Researcher: What surface does the binder cover on this target, a DUF6624 domain-containing protein from Streptosporangiaceae?

The target sequence is MADDELRAELLKRMKVDQDIREPADEPLNQERMAEWKNLERDNTAWLRSMVVMRGWPLSSQVGEDGALAAWLLAQHADASPEIQCEFHRALSGAVARNETKPAHLAYLEDRVRVNSGRPQLYGTQFFNEVAASDHTR

The starting minibinder is QIENSEPINEDMLPYLIALLRESLEEYLEDEDDSVEIEYDEDTKVLNIEIIKNGKILSARVDLSSPKNAPLFFSFAKFISKEPLFR

This is the structural model for those sequences.
């Protein structure tokens, strides 16, 4: 059952997330870092409420691009490891139903693992050894 | 596609690591950039370190089960063609 409203919201949130992460020729400043953290928190809370209420957004409901957006928001929920694990479990169900790409699960699995200090399965995550544990990827 | 993720003989690891190094080196343009890959036989963890544009970037990959290594090397071929940090 298509859900154009949910798809539109997913795409909007992904657009904003990607825009703030795209490096221009300018270095990242404190205002942009604060905006980034607020965006992450808001997106994580929003996605969690949608998943709790309606389950993981399926490609049959929100299209391939909406499914990509949902995964990307979960991928970037780094400040909330327990919630990111909830997303991982829900995404796994969607992969089993062929309602999102298996690569989405591989990326999220690795992200959850590195955020908990465990070695990865797929090698999808690289981060700066010298900098803090946050990756800006 | 790699079928069923066949178990990898540890004798094959040097060849697979060499292929991975070559794939990662395609991202390196500067003579000061490098890739180092070490396999810890005790923990079965593959350590990957990339020096690019003055940054030291690393990943640790769990190869401790026969299923993990085939999944990693199969998937890593596709990942190495993407920007590492998107």
């Amino acid at each position: 059952m298509a859900d154009d409203e949910l798809r539109a919201e997913l795409l909007k949130r992904m657009k904003v997330d990607q825009d703030i992460r795209e490096p221009a020729d300018e270095p990242l400043n404190q205002e942009r870092m604060a905006e980034w953290k607020n965006l992450e928190r808001d997106n994580t809370a929003w996605l969690r409420s949608m998943v709790v209420m309606r389950g993981w957004p399926l490609s049959s409901q929100v299209g391939e691009d909406g499914a990509l957006a949902a995964w990307l928001l979960a991928q970037h929920a780094d400040a909330s490891p327990e919630i990111q694990c909830e997303f991982h479990r829900a995404l796994s169900g969607a992969v089993a139903r062929n309602e999102t790409k298996p690569a989405h699960l591989a990326y999220l699995e690795d992200r959850v693992r590195v955020n908990s200090g465990r070695p990865q399965l797929y090698g999808t995550q690289f981060f700066n050894e010298v900098a803090a544990s946050d990756h800006t990827r | 596609q790699i079928e069923n993720s066949e178990p990898i003989n540890e004798d094959m690891l040097p060849y697979l690591i060499a292929l991975l190094r070559e794939s990662l080196e395609e991202y390196l343009e500067d003579e000061d950039d490098s890739v180092e890959i070490e396999y810890d036989e005790d923990t079965k963890v593959l350590n990957i370190e990339i020096i690019k544009n003055g940054k030291i970037l690393s990943a640790r990959v769990d190869l401790s089960s026969p299923k993990n290594a085939p999944l990693f090397f199969s998937f890593a071929k596709f990942i190495s063609k993407e920007p590492l940090f998107r």

Modeller: It covers a target loop running from P119 to E129, plus helical residues A103, A106 and Y107. The binder's third strand makes backbone hydrogen bonds with that loop, hydrophobic side chains gather around target F126, and its second helix lies against target Y122 and T124. The structures are computed, so every effect on binding is a prediction, not a measurement.

Researcher: Each variant makes swaps in the parent sequence, the best binder so far. What about L to A at position 57, R to T at 60 and L to Q at 84?

Modeller: Predicted binding is reduced. In the parent, L57 rests on target F126 and N128, R60 on target P119, and L84 grazes the loop. Shorter or more polar side chains may cover these less well, but the variant has no reliable placement to inspect.

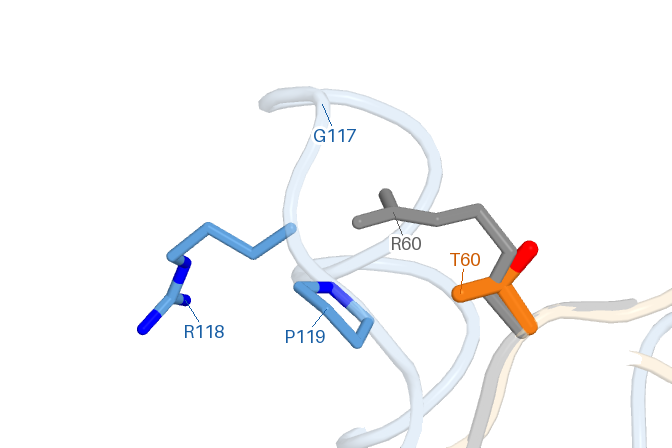
R to T at position 60 near target G117, R118 and P119, with the old side chain gray, the new one orange and target residues blue. Dashes in these pictures mark polar contacts in a single prediction; a bond that most other predictions lack is treated as absent in the text.

Researcher: And I to R at position 48, with S to T at 58?

Modeller: Predicted affinity falls, and the binding geometry is uncertain. Arginine puts a charge where I48 meets target F126. Threonine adds a branch where S58 hydrogen-bonds to target F127 and E129. Either could be responsible.

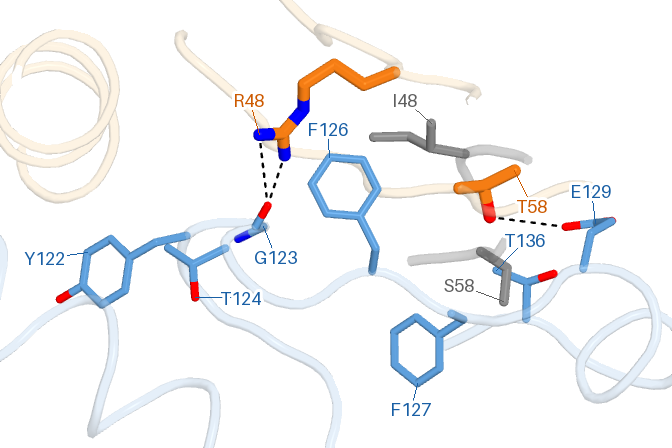
S to T at position 58 and I to R at 48, with target F126, F127 and E129.

Researcher: How about I to L at position 50, R to K at 60 and F to L at 72?

Modeller: The modelled interaction gets weaker. The parent's residues touch target F126, P119 and the Y122–G123 pair, respectively. All three swaps are conservative, and without a dependable pose the contacts cannot explain the loss.

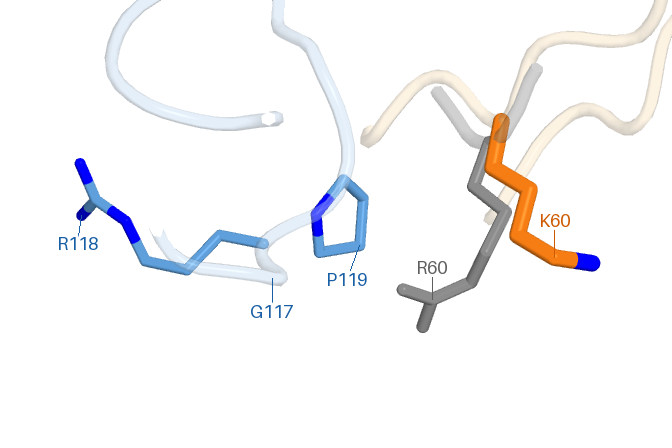
R to K at position 60 beside target G117, R118 and P119.

Researcher: What follows from A to E at position 59 and I to M at 79?

Modeller: Predicted affinity falls sharply, with no convincing complex. A59 sits against target F126, where a larger, charged group probably fits poorly. However, I79's contact with target Y107 and T124 may also suffer.

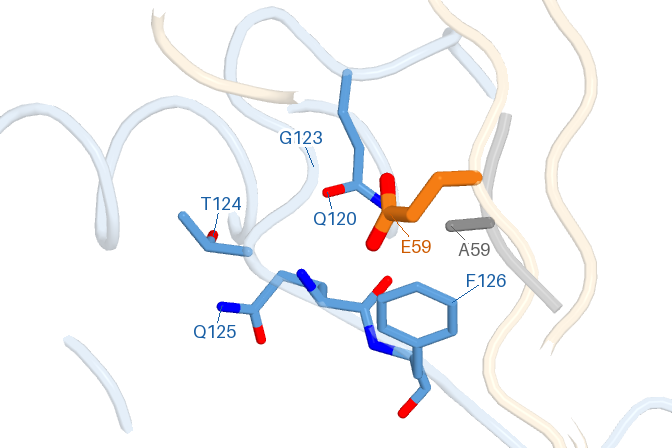
A to E at position 59, laid onto the earlier pose, with target Q125 and F126.

Researcher: Take I to M at position 50 and F to I at 85.

Modeller: Predicted binding is essentially unchanged. M50 keeps the contact with target F126, while I85 loses the one F85 made. That aromatic pairing seems dispensable here, and the parent stays.

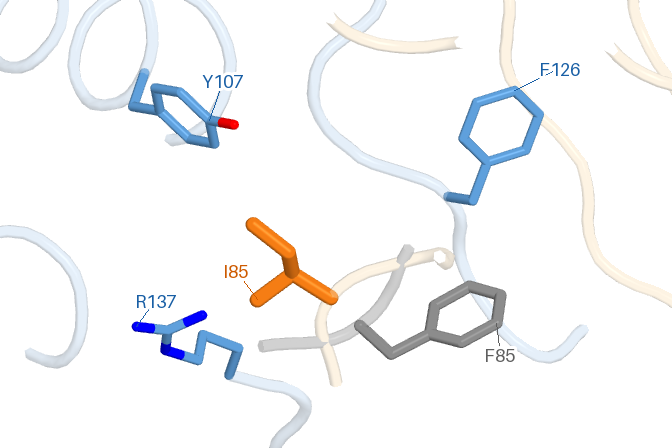
F to I at position 85, with target Y107, F126 and R137.

Researcher: What about A to F at position 59 and R to A at 86?

Modeller: The modelled interaction gets much weaker, and the binder finds no settled position. R86 has no steady target contact to lose, so suspicion falls on crowding where A59 meets target F126.

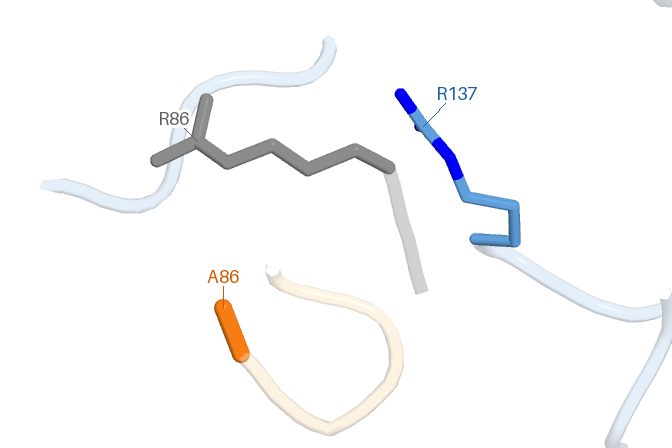
R to A at position 86, laid onto the earlier pose, near target R137.

Researcher: And A to W at position 59, with L to S at 84?

Modeller: Predicted binding is greatly reduced, again without a trustworthy pose. L84 only brushes target T124 and F126. Glutamate, phenylalanine and tryptophan at 59 all accompany large losses, suggesting little room there, though none comes alone.

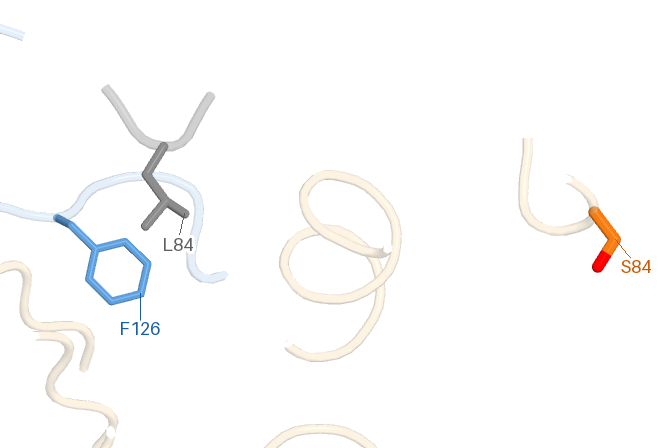
L to S at position 84, laid onto the earlier pose, beside target F126.

Researcher: How do L to K at position 71 and R to P at 86 fare?

Modeller: Predicted affinity rises, and this becomes the parent sequence. K71 keeps leucine's contact with target Y122, plausibly through its hydrocarbon stem. Unlike the arginine, P86 nestles against target W71 and Y107 and makes a backbone hydrogen bond to target R111. The backbone of binder F85 also bonds to target Q18. Proline's rigid ring suits aromatic surfaces, so anchoring the tail is a likely, though not isolated, cause.

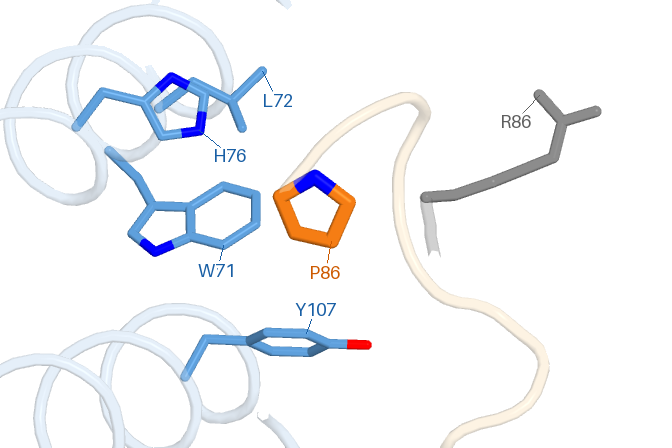
R to P at position 86, the old binder laid onto the new pose, with target W71 and Y107.

Researcher: From that parent, what about I to E at position 48, N to E at 68 and L to F at 84?

Modeller: Predicted affinity drops steeply, and the placement is unreliable. Negative charges replace I48 against target F126 and N68 against target L121, both nonpolar partners. L84 only skims target Q18. Like the earlier arginine, this hints that position 48 tolerates charge poorly.

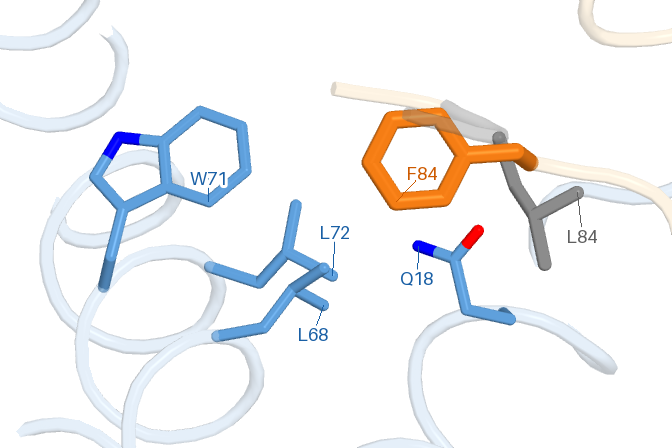
L to F at position 84, with target Q18, W71 and L72.

Researcher: And N to K at position 68, with F to A at 72?

Modeller: The modelled interaction gets far weaker. The parent's N68 touches target L121, and F72 touches target Y122 and G123. One swap adds charge and the other removes a ring, but no credible pose shows which matters.

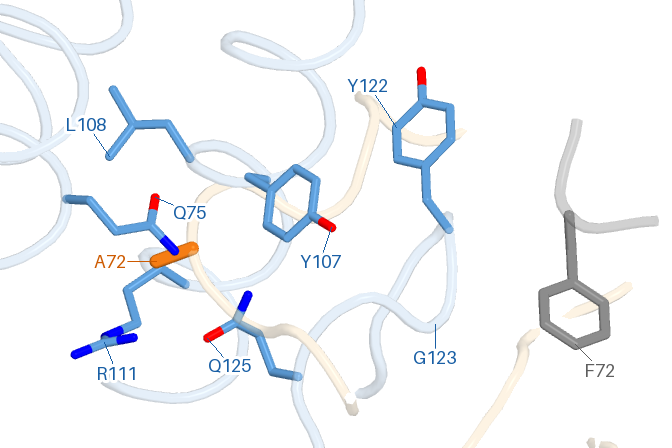
F to A at position 72, laid onto the earlier pose, with target Y122 and G123.

Researcher: Consider I to M at position 56, L to R at 57 and F to I at 72.

Modeller: Predicted binding is strongly reduced, leaving the arrangement unresolved. I56 bonds to target E129 through its backbone, which methionine could also do. Arginine may be a poor substitute for L57 against target F126, but the contacts of F72 are at stake too.

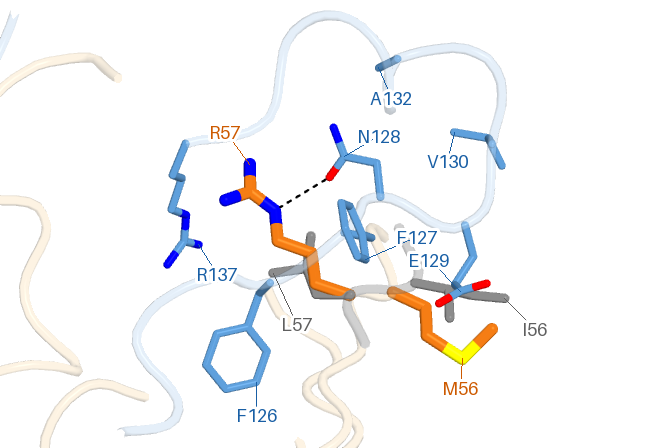
L to R at position 57 and I to M at 56, with target F126, N128 and E129.

Researcher: What about I to L at positions 48 and 56, with K to E at 71?

Modeller: Predicted affinity falls a long way, and no clear pose emerges. The leucines change shape beside target F126 and E129, while glutamate reverses the charge against target Y122. The cause cannot be singled out.

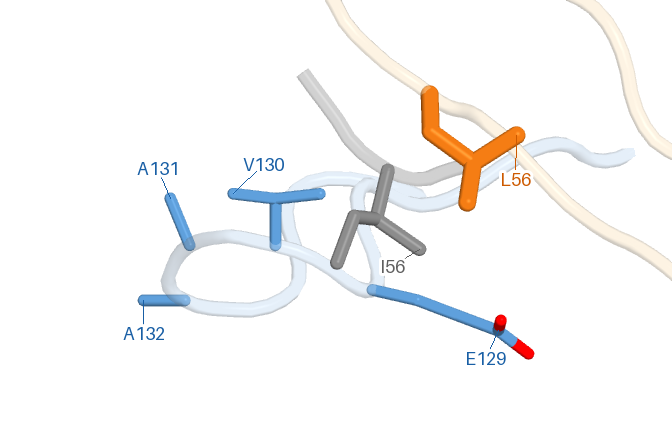
I to L at position 56, with target E129, V130 and A131.

Researcher: And G to A at position 54, K to F at 71 and L to S at 84?

Modeller: The modelled interaction gets weaker. Position 54 still makes no steady contact, F71 still meets target Y122, and S84 trades a graze of target Q18 for contact with target R21. The binder shifts: I56 gains packing on target E129, but D62, F72 and F75 lose theirs on target P119, Y122 and A103, respectively. Those losses probably outweigh the gains.

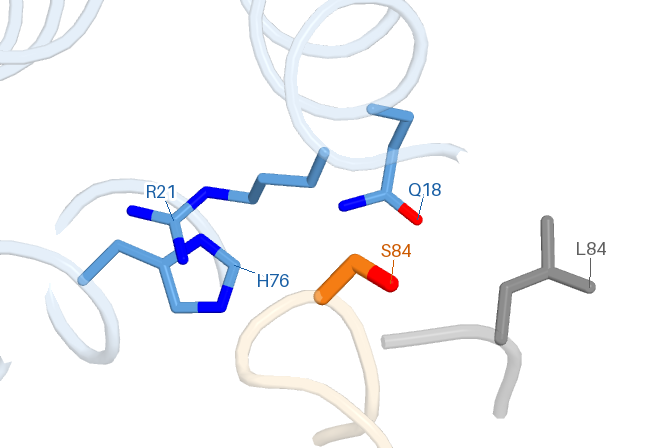
L to S at position 84, the old binder laid onto the new pose, with target Q18 and R21.

Researcher: How about F to V at position 75 and P to E at 86?

Modeller: Predicted binding is heavily reduced, with the docking in doubt. F75 spans target A103, A106, Y122 and T124, while P86 holds the tail against target W71 and Y107. A flexible, charged glutamate probably replaces proline poorly, though both sites change at once.

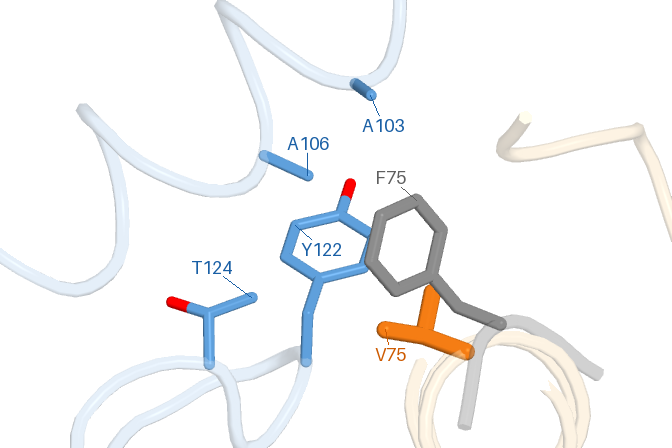
F to V at position 75, laid onto the earlier pose, with target A103, A106, Y122 and T124.

Researcher: What happens with K to H at position 55 and D to S at 62?

Modeller: Predicted affinity falls. H55 gains a hydrogen bond to target N128, which lysine hardly reaches, and I56 gains contact with target E129. S62 keeps the backbone bond to target Q120 but loses aspartate's packing on target P119, which may cost more than the additions repay.

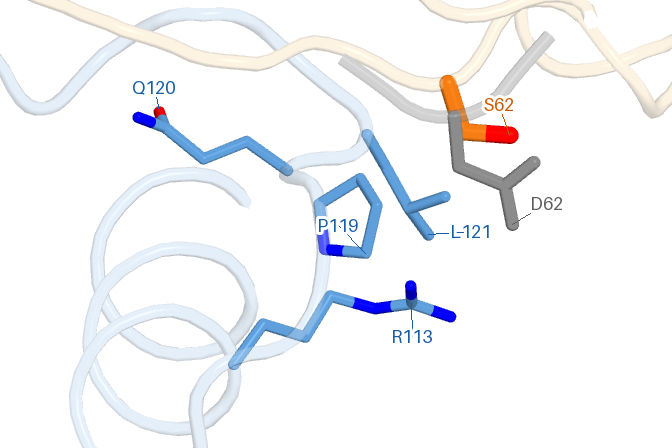
D to S at position 62, with target R113, P119 and Q120.

Researcher: And I to V at positions 50 and 79?

Modeller: The modelled interaction gets much weaker, with no firm pose. Each swap removes just one carbon, from side chains touching target F126 and T124, respectively. Looser packing at the interface or within the binder is possible.

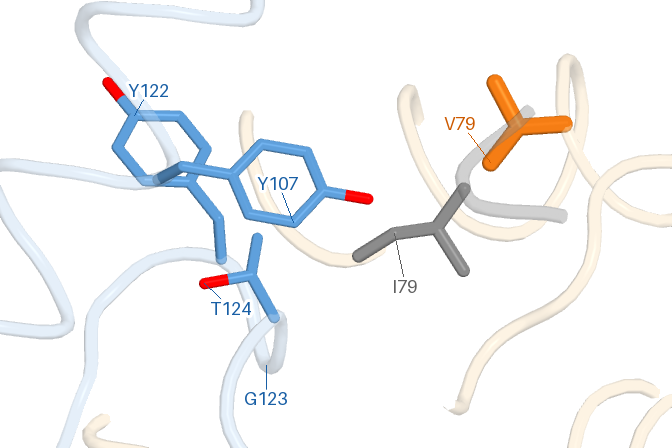
I to V at position 79, laid onto the earlier pose, with target Y107 and T124.

Researcher: What about I to F at position 56 with F to V at 75?

Modeller: Predicted binding is greatly reduced, and the placement is uncertain. A bulky ring arrives where the backbone pairs with target E129, and valine replaces F75's broad contact. Both variants with V75 fare badly, perhaps because branching beside the backbone suits helices poorly, but each has another swap.

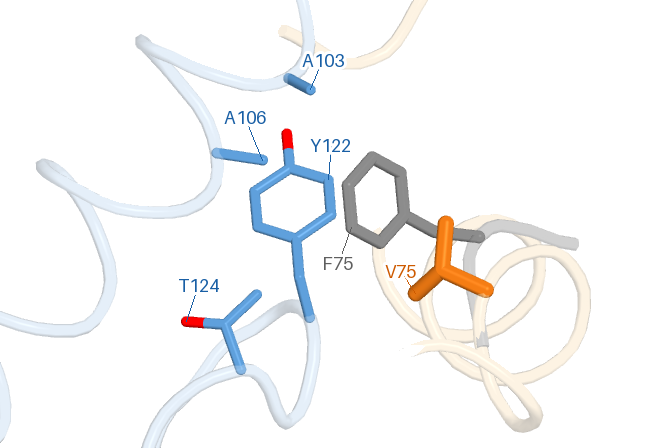
F to V at position 75, laid onto the earlier pose, near target A103, A106 and Y122.

Researcher: Then V to I at position 45, F to A at 72 and F to G at 75?

Modeller: Predicted affinity rises markedly, making this the parent sequence. I45 stays on target P119, while A72 and G75 only brush target Y122 and, for A72, L121. Binder L24, L57 and K71 gain contact with target F126, F127 and L121, respectively. Lost are I56's backbone bond, R60's packing on target P119 and N68's on target L121. Removing both rings may let the binder settle differently. Since A72 also appears in a much poorer variant, the combination seems to matter.

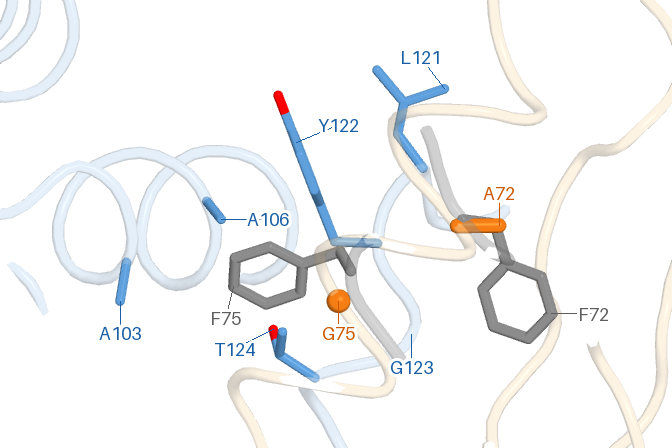
F to G at position 75 and F to A at 72, with target L121, Y122 and T124.

Researcher: And I to L at position 50, with F to N at 85?

Modeller: Predicted binding is improved, and both swaps are kept. L50 has no steady target contact. F85 only grazes target L72, whereas N85 lies against target F126 and hydrogen-bonds to its backbone. An amide suits an exposed backbone group, so it plausibly drives the gain, though the swaps come together.

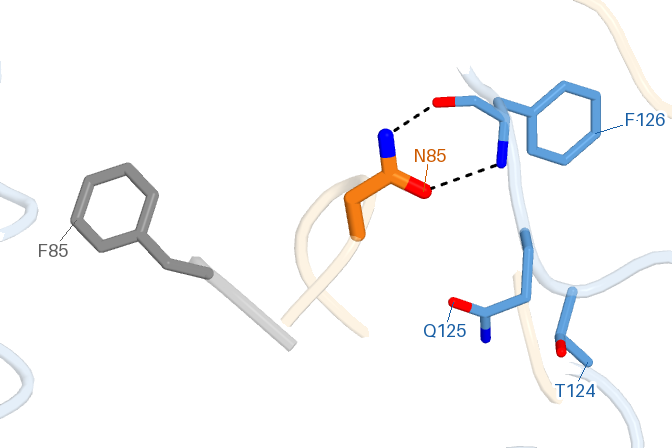
F to N at position 85, the old binder laid onto the new pose, with target T124, Q125 and F126.

Researcher: Which design is best overall?

Modeller: That one, with far stronger predicted binding than the start and a confidently modelled interface. It carries the new I45, L50, K71, A72, G75, N85 and P86.

Its sequence is QIENSEPINEDMLPYLIALLRESLEEYLEDEDDSVEIEYDEDTKILNIELIKNGKILSARVDLSSPKNAPKAFSGAKFISKEPLNP

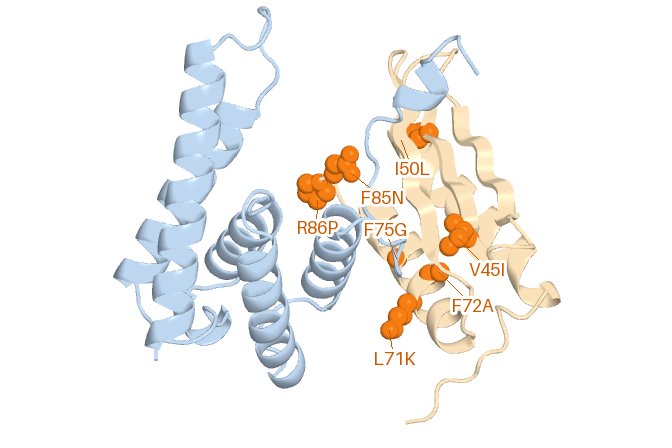
The whole final complex, target pale blue and binder pale orange, with side chains that differ from the start as orange spheres.

Researcher: What does this target want from a binder?

Modeller: The predictions favor a strand whose backbone pairs with target Q120 and F127, through binder S58, R60 and D62. Target F126 is the hub, surrounded by hydrophobic L24, I48, L57 and L84, a small A59, and N85 bonding to its backbone. I45 and D62 cover target P119.

On the binder's helix, they favor small residues at 72 and 75 together, with K71 against target L121 and Y122, F78 against target A103 and A106, and I79 against target T124. In the tail, E82 meets target Y107 and proline at 86 rests on target W71 and Y107.

They argue against charge at 48 or 57, anything larger than alanine at 59, valine at 75 and shortening I79, although each of those warnings comes from combined swaps.